The S1 RNA-binding domain-containing protein from Kordia presents a mixed surface to any binder. Aromatic residues (Tyr34, Tyr49, Phe85, Tyr87) lie close to aliphatic ones (Leu46, Ile78), and charges of both signs border them: Arg54 and Lys93 on one hand, Glu76, Glu77 and Asp94 on the other. S1 domains commonly bind RNA. The chemical problem is to cover the greasy patches while giving the polar and charged groups suitable partners. All structures and binding outcomes here are computed, not measured.

The target chain, numbered sequentially, reads: MIRNINSWNTLKKELHIGEIISGKVFKIEPHGIYIDINKKFYGIVLAPYISKNRITVENYPKIGEIVTGLIIHFSEEIDQKNIEFNYVVVSMKDYISKSESSI

The binder is a helical miniprotein that meets this surface mainly through its second and fourth helices, with the first at the edge. The starting design, and so the first incumbent, reads: MDIFEIIVELLASSPDLQGLQKAYVLFFRNYDKISKEEIKEIIEKVENYKSRVEKIIKKDGKISEEQIDELDIIEFLLEELYNYL

Modelled complex:
Amino acid sequence: MIRNINSWNTLKKELHIGEIISGKVFKIEPHGIYIDINKKFYGIVLAPYISKNRITVENYPKIGEIVTGLIIHFSEEIDQKNIEFNYVVVSMKDYISKSESSI
Amino acid sequence: MDIFEIIVELLASSPDLQGLQKAYVLFFRNYDKISKEEIKEIIEKVENYKSRVEKIIKKDGKISEEQIDELDIIEFLLEELYNYL
Repeated sequence: MIRNINSWNTLKKELHIGEIISGKVFKIEPHGIYIDINKKFYGIVLAPYISKNRITVENYPKIGEIVTGLIIHFSEEIDQKNIEFNYVVVSMKDYISKSESSI
Repeated sequence: MDIFEIIVELLASSPDLQGLQKAYVLFFRNYDKISKEEIKEIIEKVENYKSRVEKIIKKDGKISEEQIDELDIIEFLLEELYNYL
């Protein structure tokens, strides 16, 4: 299945803001980590969402590591020509905070 | 619209966490296409964005989770912008 507007809309129907999701790290950058969420589009955990405490890139999750987070946003390319570069924004920080809450 | 103009437009808008996140990612994906003069303009826009967020916080007398995230992203972004000058 190719990455286009139809597969993107299907993904947004399958996934929901606040949903717990896991992914395998495949790219590490100072601005965040890119994760394979086993969907047509990948996820990004932006650096401020990796941990509530600032950490350096050397201490980010490593390539091949599986991380778990909450879906917080669906990021869409502005001009629609690059729909294949849409991604799911994931927060490990908010997942950890939610897990630590007493209910 | 070129990448620089998109980043500036996002930063000039009313504070919005999703727009800031997009500008953050767009910069890091495209810094090699952005001149040093354009980086200086982006820094100015990020500083102005920060001031608008801080003004809202002061007016409200409290800070939201989104505003905490915005200030964290601004800090990361400014550090890296200065590295590319």

When threonine in place of Lys22 is introduced, the complex with the target is predicted to be weaker, and the incumbent stays. Lys22, on the binder's helix 2, hydrogen-bonds to the backbone of the target's Glu76 and lies against its Ile78. Threonine comes only marginally close to the target's Ser75, probably because it is too short to replace the lysine's reach.

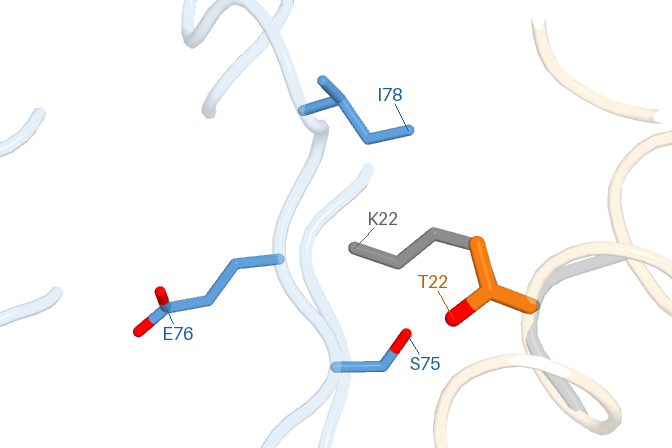
Threonine in place of the binder's Lys22, near the target's Ser75, Glu76 and Ile78; the old side chain is gray, the new one orange and the target blue. These views use one predicted model apiece and draw its polar contacts as dashes; the description keeps to bonds found in a majority of the models.

Isoleucine in place of Val25, also on helix 2, is probably a neutral change by prediction, and the incumbent is retained. The valine rests on the target's Tyr87, whereas the isoleucine rests on its Leu46. Nearby, the binder's Arg29 gives up a hydrogen bond to the target's Tyr42 and gains contact with Phe85. Exchanging one aliphatic side chain for a slightly larger one plausibly alters little overall.

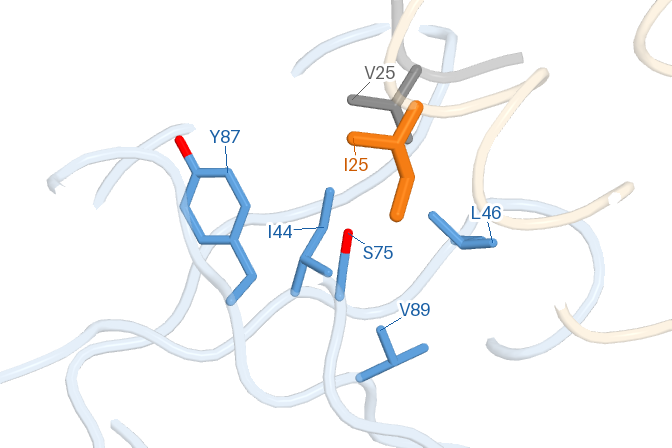
Isoleucine in place of the binder's Val25, shown with the target's Leu46 and Tyr87.

The next variant pairs phenylalanine in place of Leu10 with leucine in place of Phe76; against the incumbent, it is predicted to underperform, and it is not carried forward. On helix 1, the new Phe10 gains contact with the target's Ile78, which Leu10 hardly meets. On helix 4, Phe76 covers the target's Ala47, Pro48 and Arg54, while leucine loses Ala47. The smaller, non-aromatic side chain may cover this patch less well, but the pair does not separate the two effects.

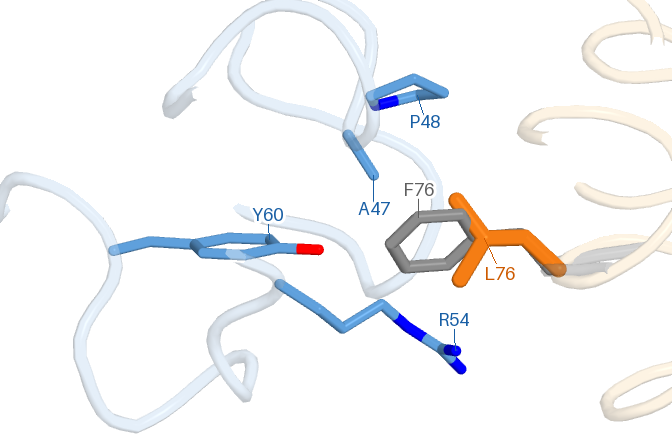
Leucine in place of the binder's Phe76, beside the target's Ala47, Pro48 and Arg54.

Think of arginine in place of Ile6, combined with tyrosine in place of Phe76, as a predicted upgrade to binding; this variant becomes the incumbent. Ile6, on helix 1, contacts the target's Ile78, while arginine forms a salt bridge with Glu77. On helix 4, tyrosine keeps all of phenylalanine's contacts and adds a hydrogen bond to the target's Arg54. Both mutations plausibly help by answering polar groups, though neither is tested alone.

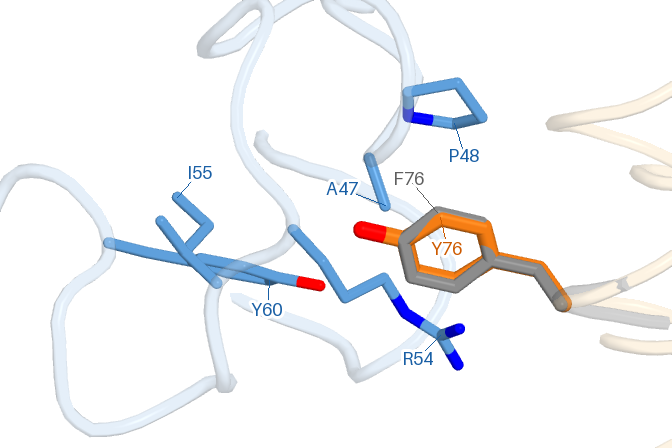
Tyrosine in place of the binder's Phe76, with the target's Ala47, Pro48 and Arg54.

Predicted binding by the variant with isoleucine in place of Asp69 trails that of the incumbent by a wide margin, and the mutation is dropped. Asp69, on helix 4, hydrogen-bonds to the target's Tyr49 and forms a salt bridge with its Lys93, despite the like charge of nearby Asp94. Isoleucine still touches Tyr49 but, being uncharged and nonpolar, can provide neither polar interaction, which probably accounts for much of the loss.

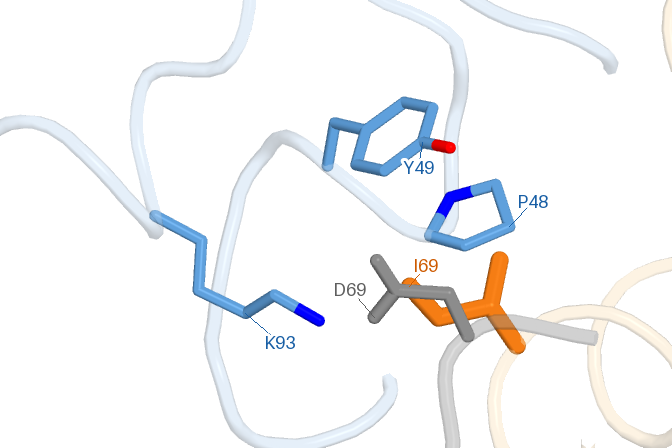
Isoleucine in place of the binder's Asp69, near the target's Tyr49 and Lys93.

When asparagine in place of Ile3 and methionine in place of Leu17 are introduced together, the complex is predicted to be weaker, so the incumbent stands. Ile3, on helix 1, lies against the target's Asp79 and Gln80, and asparagine makes no lasting contact there. Residue 17, on helix 2, is only marginally near the target's Tyr49 before and after. The lost contact of Ile3 may matter, but the paired mutations leave this open.

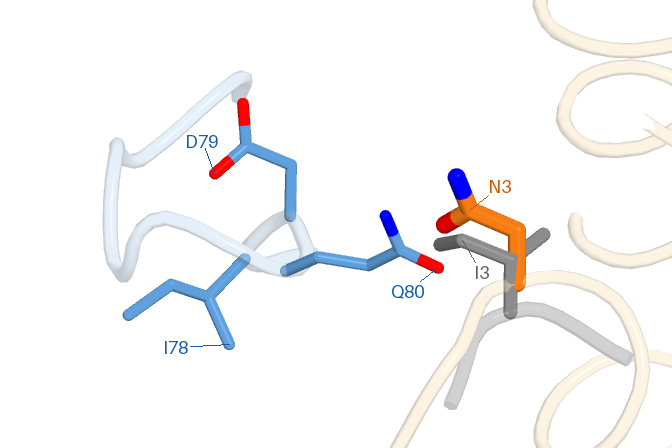
Asparagine in place of the binder's Ile3, by the target's Asp79 and Gln80.

Proline in place of Leu17 is probably a worse binder by prediction, and it is set aside. The leucine's slight approach to the target's Tyr49 disappears, as do several peripheral contacts, including that of the binder's Ile3 with the target's Gln80. So small a direct loss hardly explains the result; proline's rigid backbone may disturb the helix instead.

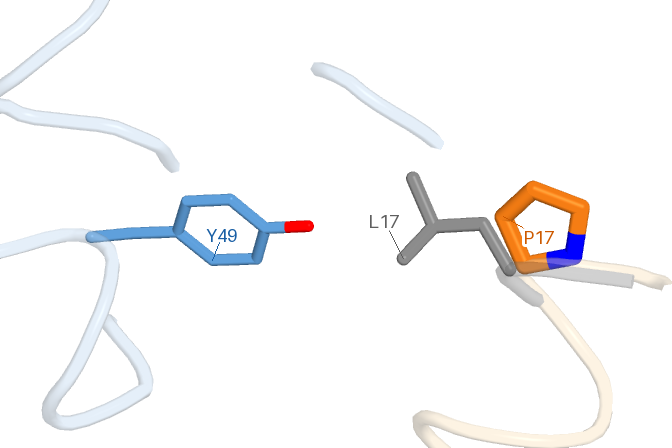
Proline in place of the binder's Leu17, near the target's Tyr49.

Set against the incumbent, glutamate in place of Asp69 is predicted to underperform, and the aspartate is kept. Glutamate preserves the hydrogen bond and the contact with the target's Tyr49, but the salt bridge with Lys93 is gone while the like charge of Asp94 remains close. The charge is unchanged, so the extra length is the likely reason that the acid fits less well here.

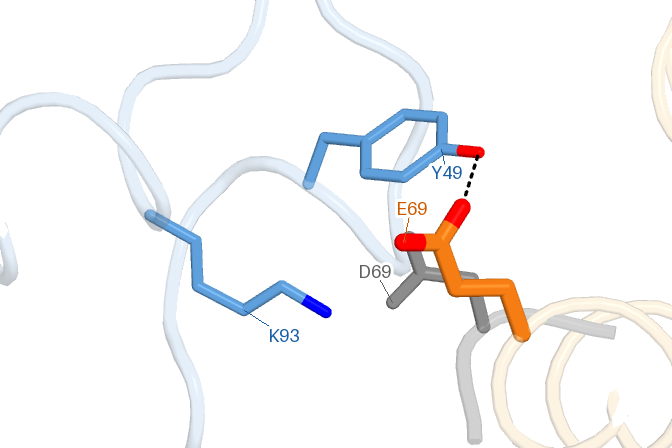
Glutamate in place of the binder's Asp69, facing the target's Tyr49 and Lys93.

Think of tryptophan in place of Gln21, together with glutamine in place of Glu75, as a large predicted downgrade to binding; the incumbent remains. On helix 2, Gln21 contacts the target's Leu46 and hydrogen-bonds to Tyr49, and tryptophan retains both while adding contact with Tyr49. On helix 4, Glu75 forms a salt bridge with the target's Arg54, which neutral glutamine cannot form. That loss is a plausible contributor, but the bulk of the tryptophan may also be to blame.

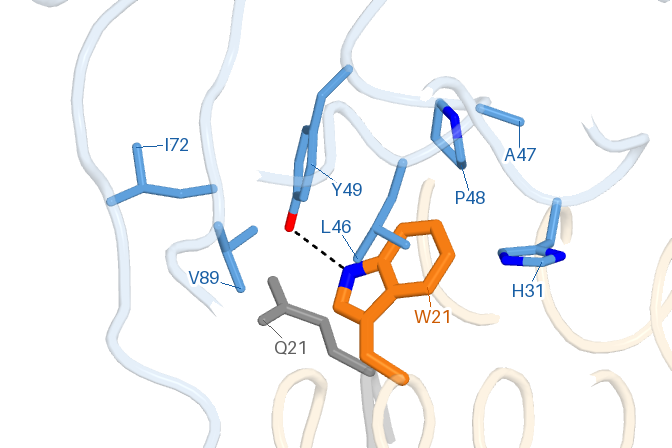
Tryptophan in place of the binder's Gln21, around the target's Leu46 and Tyr49.

Predicted binding by the variant with asparagine in place of Tyr24 falls far behind that of the incumbent, which is kept. Tyr24, on helix 2, hydrogen-bonds to the backbone of the target's His31 and lies over His31 and Leu46. Asparagine only grazes these two residues, presumably because it is small and lacks an aromatic ring.

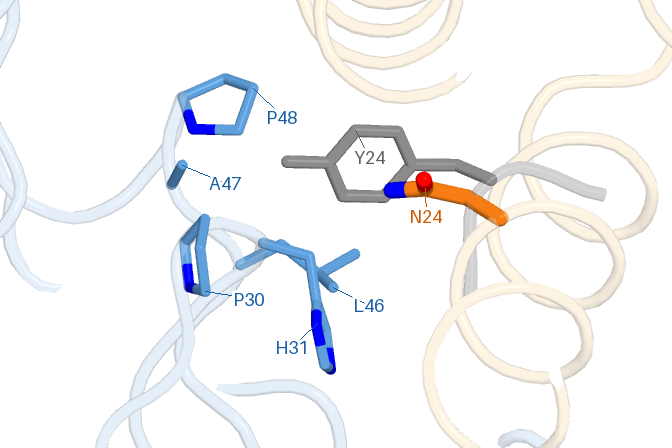
Asparagine in place of the binder's Tyr24, near the target's His31 and Leu46.

When aspartate in place of Tyr24 and leucine in place of Val25 are introduced, the complex is predicted to be much weaker, and the incumbent survives. Before the change, Tyr24 holds the target's His31 and Leu46, and Val25 touches Phe85 and Tyr87. The variant's binding arrangement is not predicted with confidence, so its new contacts cannot be read. Replacing an aromatic ring with a small charged group is a likely cause, though the pair does not isolate it.

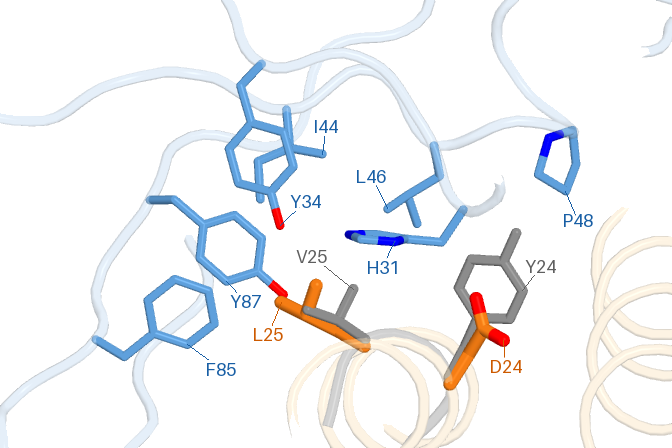
Aspartate in place of Tyr24 and leucine in place of Val25, laid onto the earlier pose beside the target's His31, Leu46, Phe85 and Tyr87.

Glutamine in place of Ile68, on helix 4, is probably a better binder by prediction, and it is carried forward. Neither side chain makes a steady contact with the target, so the contacts do not explain the gain. Any benefit is presumably indirect.

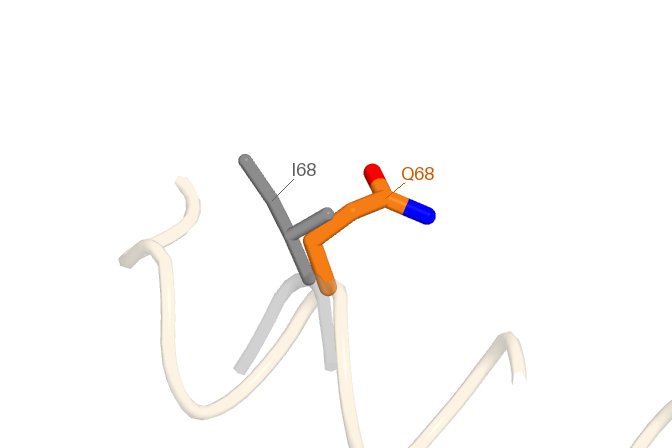
Glutamine in place of the binder's Ile68, with no target residue close enough to be drawn.

Measured against this new incumbent, tryptophan in place of Val25 is predicted to underperform, and the valine stays. Valine touches the target's Phe85 and Tyr87; tryptophan keeps both, reaches Ile44 and hydrogen-bonds to Tyr34. Elsewhere, the binder's Tyr76 loses its hydrogen bond to the target's Arg54. The richer local contacts do not explain the poorer outcome, although the bulk of the new side chain may carry a cost.

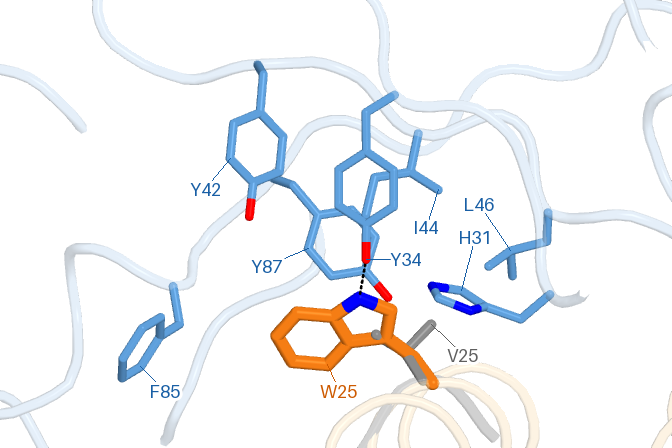
Tryptophan in place of the binder's Val25, among the target's Tyr34, Ile44, Phe85 and Tyr87.

Think of glutamate in place of Gln18, paired with phenylalanine in place of Tyr24, as a predicted downgrade to binding; neither mutation is kept. Residue 18, on helix 2, lies against the target's His73 in both designs. Phenylalanine retains contact with His31 but exchanges Leu46 for Pro48 and, lacking a hydroxyl, loses the hydrogen bond to the backbone of His31. That loss may contribute, though the effect of Glu18 is not separated from it.

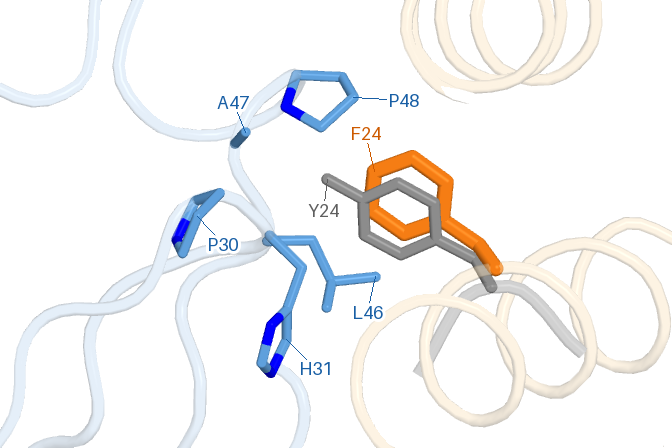
Phenylalanine in place of the binder's Tyr24, by the target's His31, Leu46 and Pro48.

Predicted binding by the variant with valine in place of Ile73 surpasses that of the incumbent, and the valine is adopted. Both side chains, on helix 4, rest on the target's Pro48. Valine is slightly smaller and equally nonpolar, but the unchanged contact does not show why it should do better.

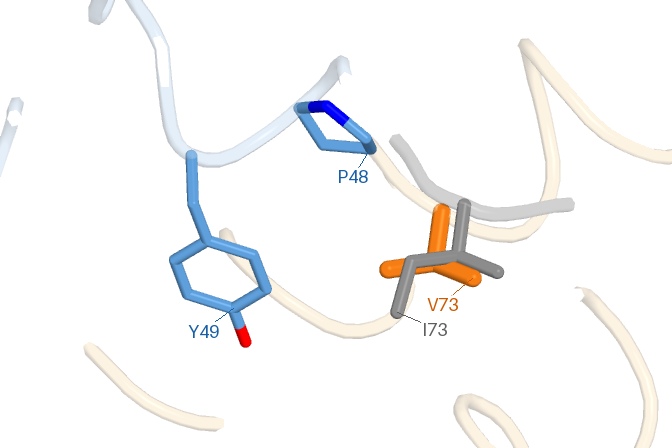
Valine in place of the binder's Ile73, against the target's Pro48.

When asparagine in place of Phe28 and tryptophan in place of Arg29 are introduced, the complex with the target is predicted to be tighter, and both mutations enter the incumbent. On helix 2, Phe28 contacts the target's Pro30 and His31, and asparagine keeps only His31. Arg29 hydrogen-bonds to Tyr34 and Tyr42; tryptophan keeps the bond to Tyr34 and lies against Phe85 and Tyr87. An aromatic side chain plausibly suits this aromatic patch, but the pair is not resolved into separate effects.

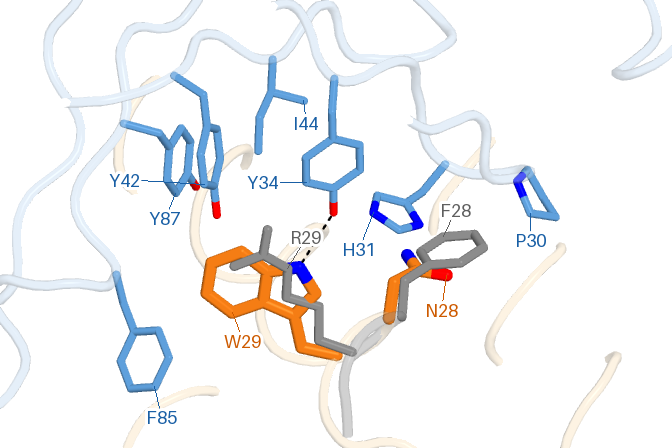
Asparagine in place of Phe28 and tryptophan in place of Arg29, near the target's His31, Tyr34, Tyr42, Phe85 and Tyr87.

Asparagine in place of Arg6 with arginine in place of Tyr24 is probably a much worse binder by prediction, and the incumbent is unchanged. Arg6 forms the salt bridge with the target's Glu77, and Tyr24 covers His31 and Leu46. No reliable arrangement emerges for the variant, so its contacts remain unknown. Losing a charge partner and an aromatic ring together is a reasonable explanation, without a way to apportion it.

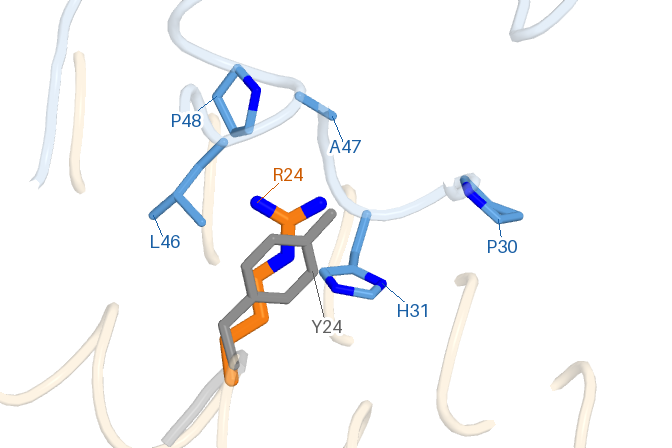
Arginine in place of the binder's Tyr24, laid onto the earlier pose near the target's His31 and Leu46.

The last incumbent is therefore the best design overall, predicted to bind far better than the starting design. It combines Arg6, Asn28, Trp29, Gln68, Val73 and Tyr76, and reads: MDIFERIVELLASSPDLQGLQKAYVLFNWNYDKISKEEIKEIIEKVENYKSRVEKIIKKDGKISEEQQDELDVIEYLLEELYNYL

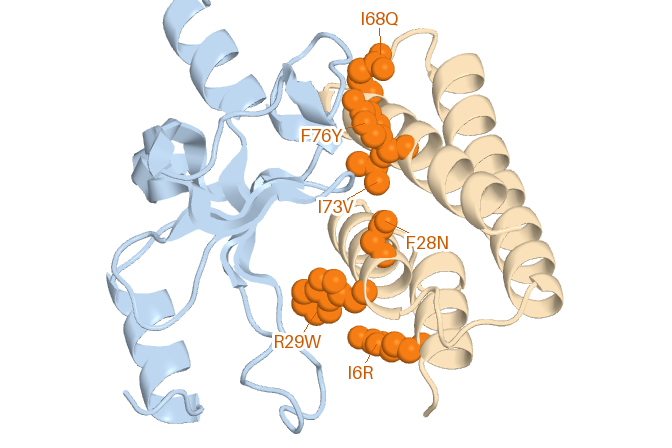
The whole final complex, with the target pale blue, the binder pale orange and the side chains that differ from the start as orange spheres.

Taken together, the predictions favor a binder that meets each part of this surface in kind. On helix 2, position 24 wants tyrosine over the target's His31 and Leu46: every replacement tried is predicted to be worse, although only asparagine is tested alone. Position 22 favors a long side chain such as lysine, able to reach the backbone of Glu76. Position 25 accepts valine or isoleucine beside the aromatic patch, but not tryptophan. Tryptophan does appear to suit position 29, with the reservation that it arrives together with Asn28.

On helix 4, position 69 needs a short acid for the target's Tyr49 and Lys93, since both glutamate and isoleucine are predicted to be poorer. Position 76 favors a large aromatic side chain, preferably tyrosine, against Ala47, Pro48 and Arg54, while acids at 75 and 79 pair with Arg54. A small aliphatic residue suffices at 73. Arginine at position 6 is a sensible partner for Glu77, though it is only ever changed alongside another residue. What the predictions advise against is removing these charge partners, shrinking the central aromatic residue, placing proline at position 17, or assuming that a bulkier side chain with more contacts must bind better. Whether any of these designs binds in reality remains unknown.